# Designing a nanobody against a Lactococcus lactis DUF7339 family protein

Target, the DUF7339 family protein: MTPTEFWMKLEIELANDNMTVAHFLRDIKSKGVTTNIWPYRASKDYPPVSLLKIVDKYFTEDEIYEICKLADRTDHENFALTLHPSKECIDRQRMRRRIKRNIN

Starting nanobody, numbered sequentially along the chain: QVQLQESGGGLVQAGGSLRLSCAASGRTFDIAYMAWFRQTPGKEREFVAAILLTTDFTLYADSVKGRLTISRGNAKNTVSLQMNVLKPDDTAVYYCAAASDTPNSAEWYWGQGTQVTVSS

Predicted starting complex, target first:
């Protein structure tokens, strides 16, 4: 799942819940999350870990794990260690990284 | 600023097929995603299918996987929903929707809907 695919799916899930992005931001703020996600959405960047911790209503652990592995950043890798992805998901990510290394 | 026009709705027998189309007009330069939603009276609107216009990445609701297919149409800013093996439970108003890729836009544009009725 690329960053653009993540934001597309999140916005679809919010629309399916009759929520706007503004409503979603208000909802997560009431739950103690103050991260400004607008810059990440605007640039179609990988979502911050603070957002990934609270989107379990809309994304599976396999999807969140994949996003973390694709982002390939220290915080995302550390967060990925706390997840419980399926064996198939783990094996898929290991194979992707082996292929990426061999191409370089 | 974006207008969406659905077409292709109608009455069809159970097990039959139907093809919906949606054309976007107006300020369409920034449209990144197009989608289909549906709604039956007295129920919440539900997601059906979506397509990312830059890469052809698609998403489907579990209830429609293998039966409904979203694709780009032949004309620019057009999407289609091919509906196969239709069931009475597929009876709904089908809405086309589009989401912009602009940094300041967080809104979906919606069509007026097209009725699909599946009879026994």
């Amino acid at each position: 799942m690329t960053p653009t695919e993540f934001w597309m799916k999140l916005e679809i899930e919010l629309a399916n819940d009759n929520m706007t992005v503004a409503h979603f931001l208000r909802d997560i703020k009431s739950k103690g999350v103050t991260t400004n996600i607008w810059p990440y959405r605007a640039s179609k960047d990988y979502p911050p870990v603070s957002l990934l911790k609270i989107v379990d209503k809309y994304f599976t652990e396999d999807e969140i794990y994949e996003i973390c592995k694709l982002a390939d950043r220290t915080d995302h890798e550390n967060f990925a260690l706390t997840l419980h992805p399926s064996k198939e998901c783990i094996d898929r990510q290991r194979m992707r990284r082996r292929i990426k290394r061999n191409i370089n | 600023q974006v207008q969406l026009q659905e077409s292709g709705g109608g009455l069809v027998q159970a097990g039959g097929s139907l093809r919906l189309s949606c054309a976007a007009s107006g300020r369409t330069f920034d449209i990144a995603y197009m989608a289909w939603f549906r709604q039956t009276p007295g129920k919440e609107r539900e997601f059906v299918a979506a397509i990312l216009l830059t890469t052809d990445f698609t998403l489907y609701a579990d209830s429609v996987k293998g039966r409904l297919t979203i694709s780009r149409g032949n004309a620019k800013n057009t999407v289609s929903l091919q509906m196969n093996v239709l069931k009475p439970d597929d009876t709904a108003v089908y809405y086309c929707a589009a989401a912009s890729d602009t940094p300041n836009s967080a809104e979906w544009y919606w069509g007026q809907g097209t009725q699909v009725t599946v009879s026994s």

All structures and binding outcomes here come from computation, and none has been measured.

## CDR loops along the target's helices

Step 1 makes the binder replacements T54E and A106P, and the design ranks higher than the start. In CDR3, A106 lies against the target's V21 and W38, whereas proline meets target E11 and may stiffen the loop. CDR2 position 54 has no steady contact before or after. Neither replacement can be credited alone, and both enter the baseline.

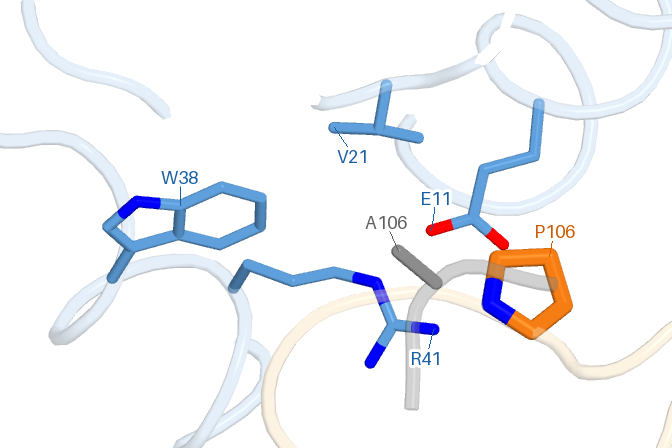
Binder replacement A106P, old side chain gray and new one orange, with target E11, V21, W38 and R41 in blue. Throughout, dashed lines are the polar contacts of just the one model drawn; the text goes by what most predictions agree on, which may be fewer bonds.

Step 2, Y33M with N104G, is computed to be strongly unfavorable, so the baseline stays. The binder's CDR1 residue Y33 rests on target M8 and hydrogen-bonds to E11. Methionine reaches M8, E11 and I12 but has no hydroxyl to make that bond. In CDR3, glycine also gives up N104's contact with target W38, so either loss could matter.

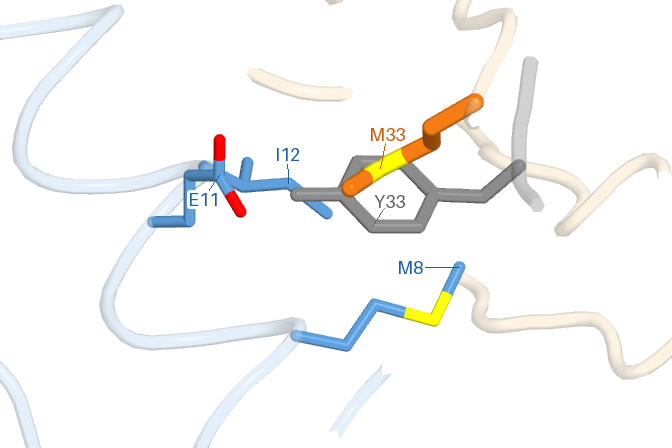
Y33M beside target M8, E11 and I12.

Step 3 pairs I51F and F57Y in CDR2 and comes out far behind in the prediction. Binder position 51 only grazes target M8 with either side chain. F57 covers target E5 and M8, but tyrosine keeps only E5, and binder L59 loses M8 too. Poorer burial of this greasy methionine may explain the drop. The pair is discarded.

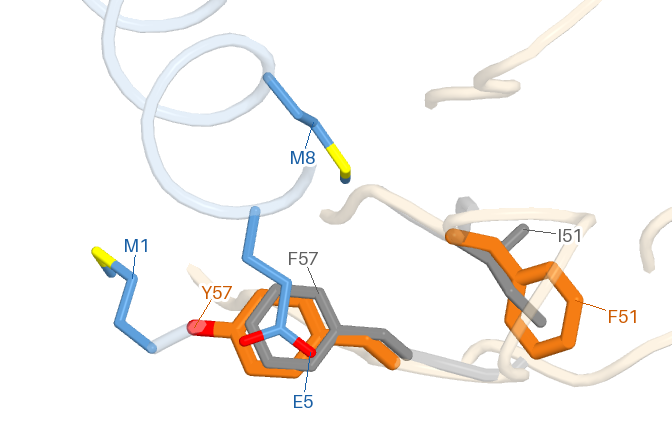
F57Y and I51F with target M1, E5 and M8.

With Y33L and P106A, step 4 ranks much lower and is dropped. No reliable binding arrangement emerges, so there are no new contacts to read. The starting binder docks with alanine at 106, which casts suspicion on leucine: it cannot reproduce Y33's hydrogen bond to target E11.

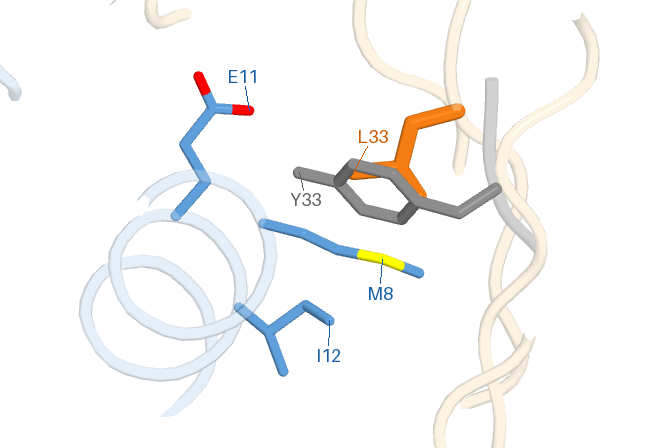
Y33L with target M8, E11 and I12.

Step 5 tries L52M and P106K, which is computed to be very unfavorable. In the baseline, binder L52 sits on target T4 and M8, and P106 on E11. Both new side chains are more flexible, but the variant's placement is too uncertain to show what goes wrong. Neither is kept.

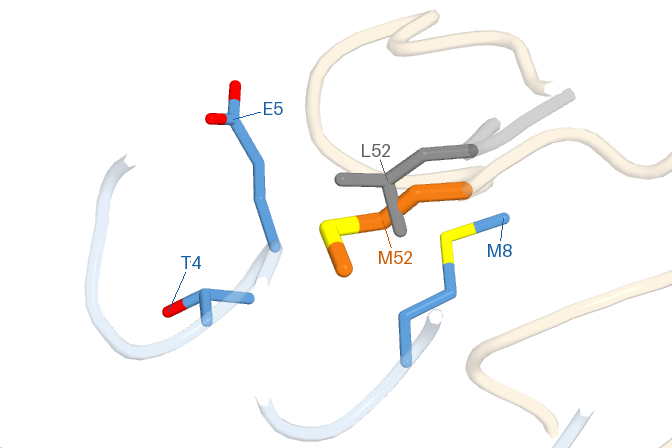
L52M near target T4, E5 and M8.

## The loops facing target W38, R41 and K44

Step 6 introduces P103G and S105G, comes out ahead in the prediction and becomes the baseline. The binder loses P103's backbone hydrogen bond to target A42 and S105's contact with V21, and the glycines only skim the surface near W38. However, P106 now also reaches target V21 and W38, while E54 takes over from binder D101 in a salt bridge to target K44. The glycines plausibly let CDR3 settle differently.

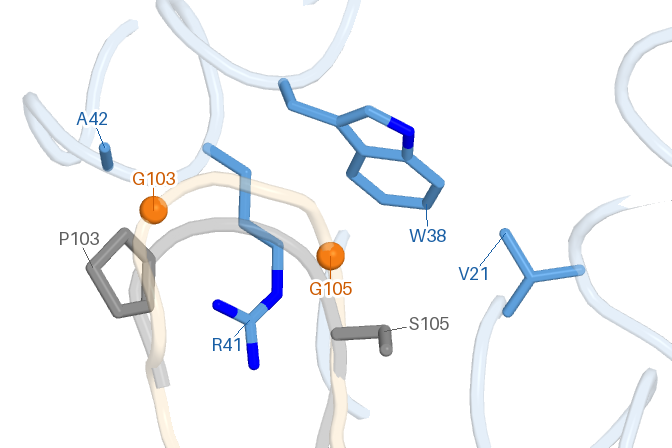
P103G and S105G with target V21, W38, R41 and A42.

In step 7, A32D with A99V ranks higher, and both are carried forward. Neither binder alanine has a steady contact. D32 in CDR1 forms a salt bridge with target R41, while V99 in CDR3 just brushes E11 and R41. Binder P106 also trades V21 for R41. The new charge pair is the likeliest benefit, though it is not tested alone.

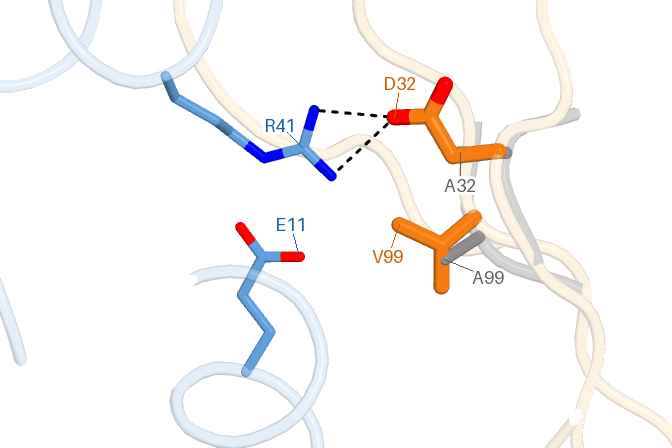
A32D and A99V with target E11 and R41.

Step 8, Y33M plus G105I, falls far behind in the prediction and is set aside. Methionine preserves the binder's packing on target M8 and I12 but again loses the hydrogen bond to E11. Isoleucine at 105 fits against target V21 and W38, where glycine hardly reaches, and framework R45 gains hydrogen bonds to target A15 and N18. The extra contacts evidently do not compensate.

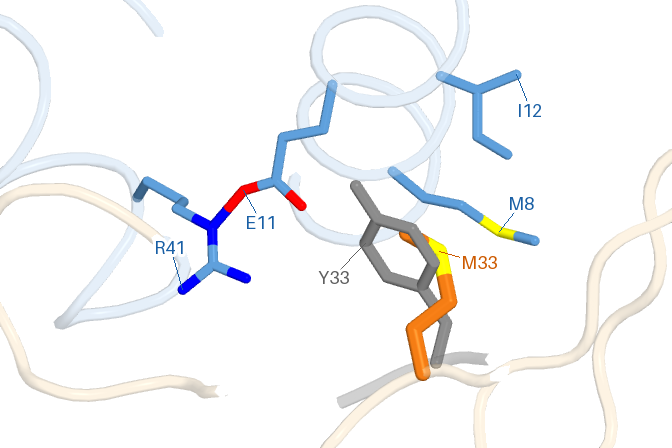
Y33M among target M8, E11, I12 and R41.

D32N and L52D, in step 9, are computed to be unfavorable, leaving the baseline unchanged. Asparagine reduces the binder's salt bridge with target R41 to a hydrogen bond. Aspartate at 52 only grazes target T4, M8 and K44, where leucine sits snugly on T4 and M8. Losing either the charge pair or the nonpolar cover could be costly.

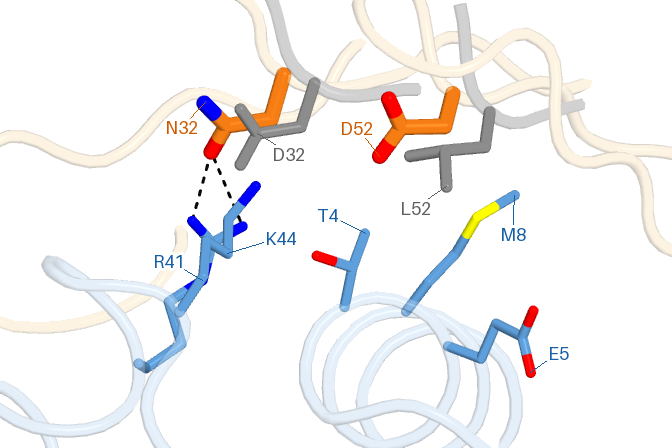
L52D and D32N with target T4, E5, M8, R41 and K44.

Step 10 combines L59I and P106T, ranks lower and is not kept. Isoleucine holds the same target residues as binder L59, M8 and K9. Threonine retains only R41 from proline's contacts with target E11, W38 and R41, and target K44 switches from binder E54 to D32. The contacts point more toward position 106.

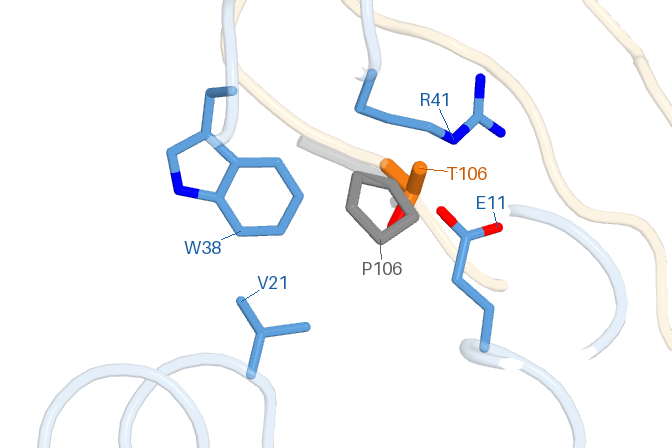
P106T with target E11, V21, W38 and R41.

For step 11, Y33M with G105E, the computed result is strongly unfavorable, and the baseline holds. Like isoleucine earlier, glutamate at binder position 105 reaches target V21 and W38, while M33 covers M8 and I12 without bonding to E11. Y33M now accompanies a large drop with three different partners, making it the probable cause.

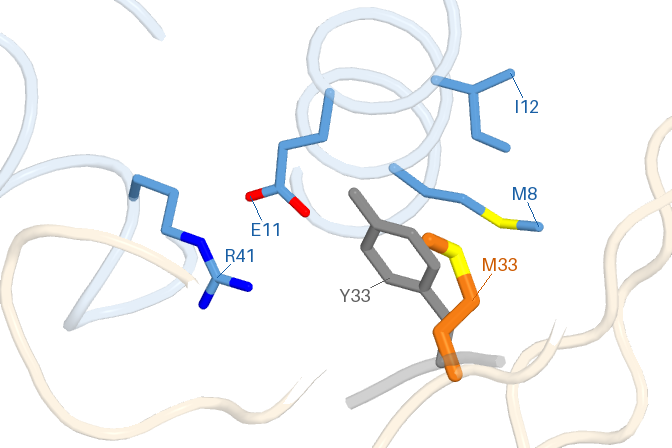
Y33M against target M8, E11, I12 and R41.

Step 12 brings F57V and D101L, which come out behind in the prediction and are dropped. Valine touches target E5 but, unlike F57, misses M8. Leucine in CDR3 still lies against target R41 but cannot form D101's salt bridge with it. Both nonpolar cover and charge pairing shrink, so the cause is ambiguous.

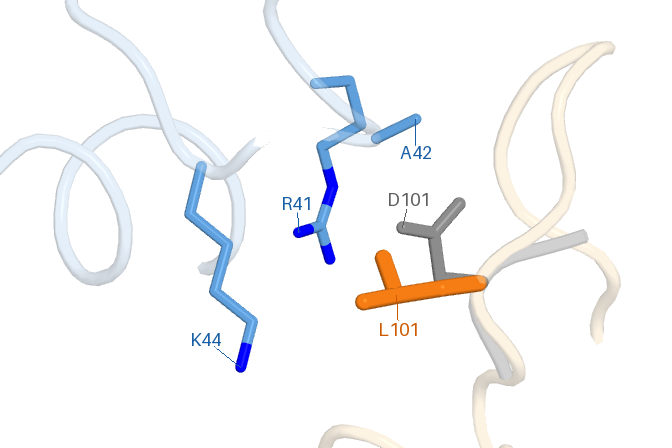
D101L near target R41, A42 and K44.

Step 13, L52P with P106I, ranks lower, so neither stays. Proline at binder position 52 keeps target M8 but loses T4. Isoleucine at 106 retains all of proline's partners and adds target V21, yet binder E54 loses its salt bridge to target K44. Moving a proline out of one loop and into another may disturb both backbones.

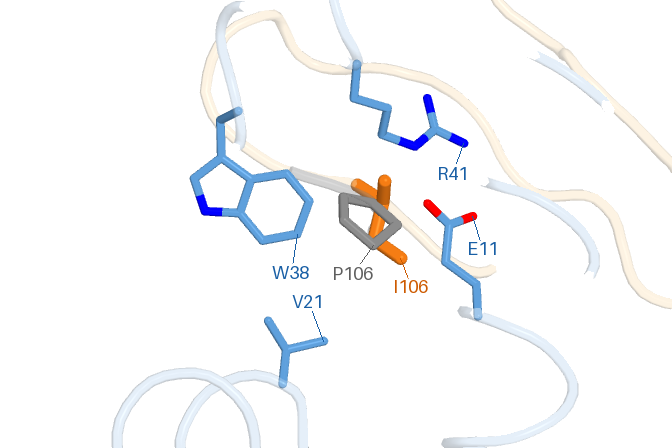
P106I with target E11, V21, W38 and R41.

I51V and G105V make up step 14, which is computed to be unfavorable and is not adopted. Binder position 51 still just grazes target M8. V105 gains packing on target V21 and W38, while D101 packs less on R41. The contacts explain little here, though a branched residue may restrict a backbone that glycine leaves free.

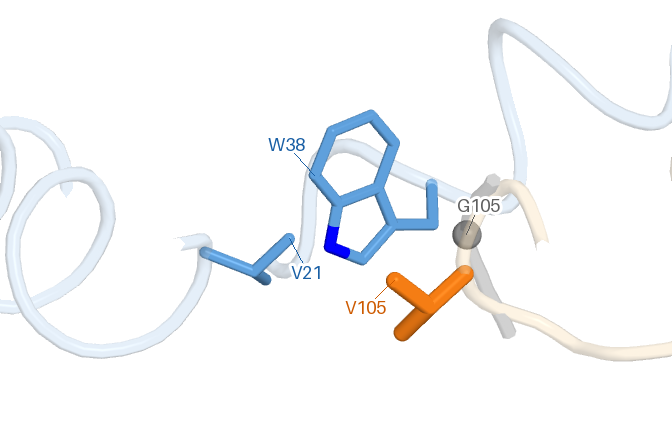
G105V beside target V21 and W38.

## The target surface around M8 and E11

Step 15 makes Y33Q and V99E and ranks far lower, so both are discarded. Glutamine keeps only target I12, losing Y33's contact with M8 and its bond to E11, so polarity alone seems insufficient. Binder E99 puts a negative charge beside target E11, where valine is neutral, and probably repels it. Framework contacts around target A15, N16 and N18 also rearrange.

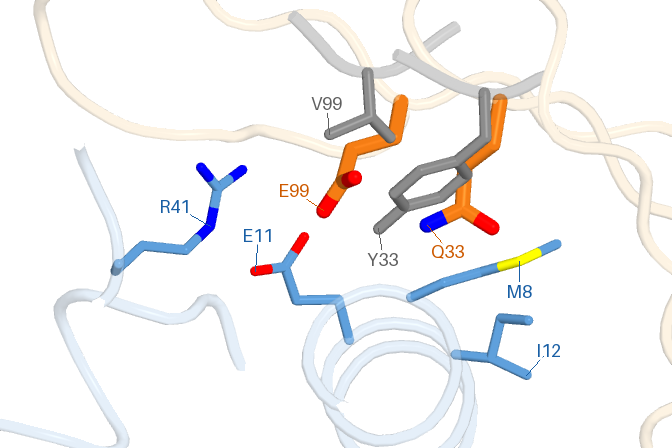
Y33Q and V99E with target M8, E11, I12 and R41.

Step 16, I51L with L59A, comes out about level in the prediction, and the baseline is retained. Binder position 51 loses its faint touch on target M8. Alanine at 59 gives up leucine's contact with target K9 and only brushes M8, but binder A50 now packs on M8, perhaps making up the difference.

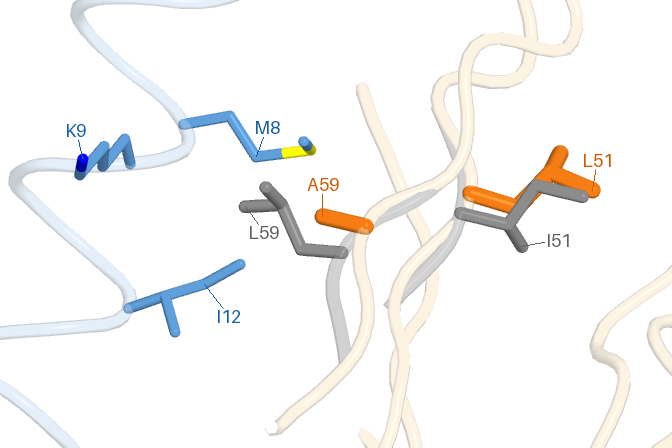
L59A and I51L with target M8, K9 and I12.

## The whole interface

The best design is the baseline from step 7, carrying A32D, T54E, A99V, P103G, S105G and A106P. It ranks far higher than the start, and its interface is predicted with confidence.

Final sequence: QVQLQESGGGLVQAGGSLRLSCAASGRTFDIDYMAWFRQTPGKEREFVAAILLETDFTLYADSVKGRLTISRGNAKNTVSLQMNVLKPDDTAVYYCAAVSDTGNGPEWYWGQGTQVTVSS

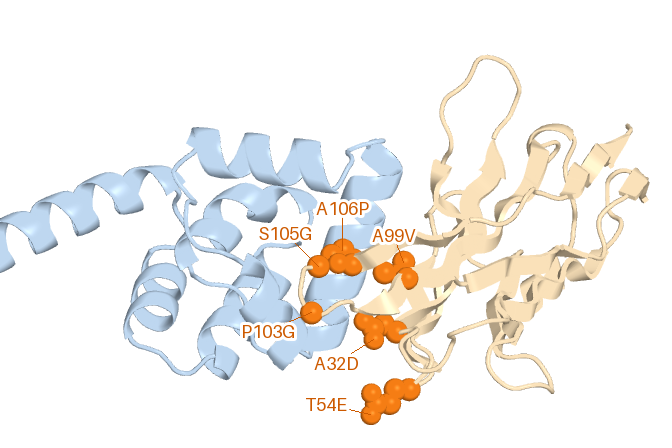
The final complex, target pale blue and binder pale orange, with side chains that differ from the start as orange spheres.

The predictions favor nonpolar cover over the target's helical M8, I12 and A15, supplied by binder Y33, L52, F57 and W108 together with A50 and framework F37 and F47. Tyrosine at 33 has the strongest support: it combines packing with a hydrogen bond to target E11, and every variant replacing it ranks much lower. Binder L59 also covers M8 but appears less essential.

Around that patch, the predictions favor acidic side chains facing the target's basic ones: binder D32 and D101 at R41, and binder E54 at target K44. In CDR3, they favor glycines at 103 and 105, with P106 against target E11, W38 and R41.

They argue against uncovering target M8, neutralizing the binder's partners for R41, placing an acid beside target E11, or enlarging binder position 105 just to add contacts. Since every replacement is tested in a pair, these individual preferences remain inferences.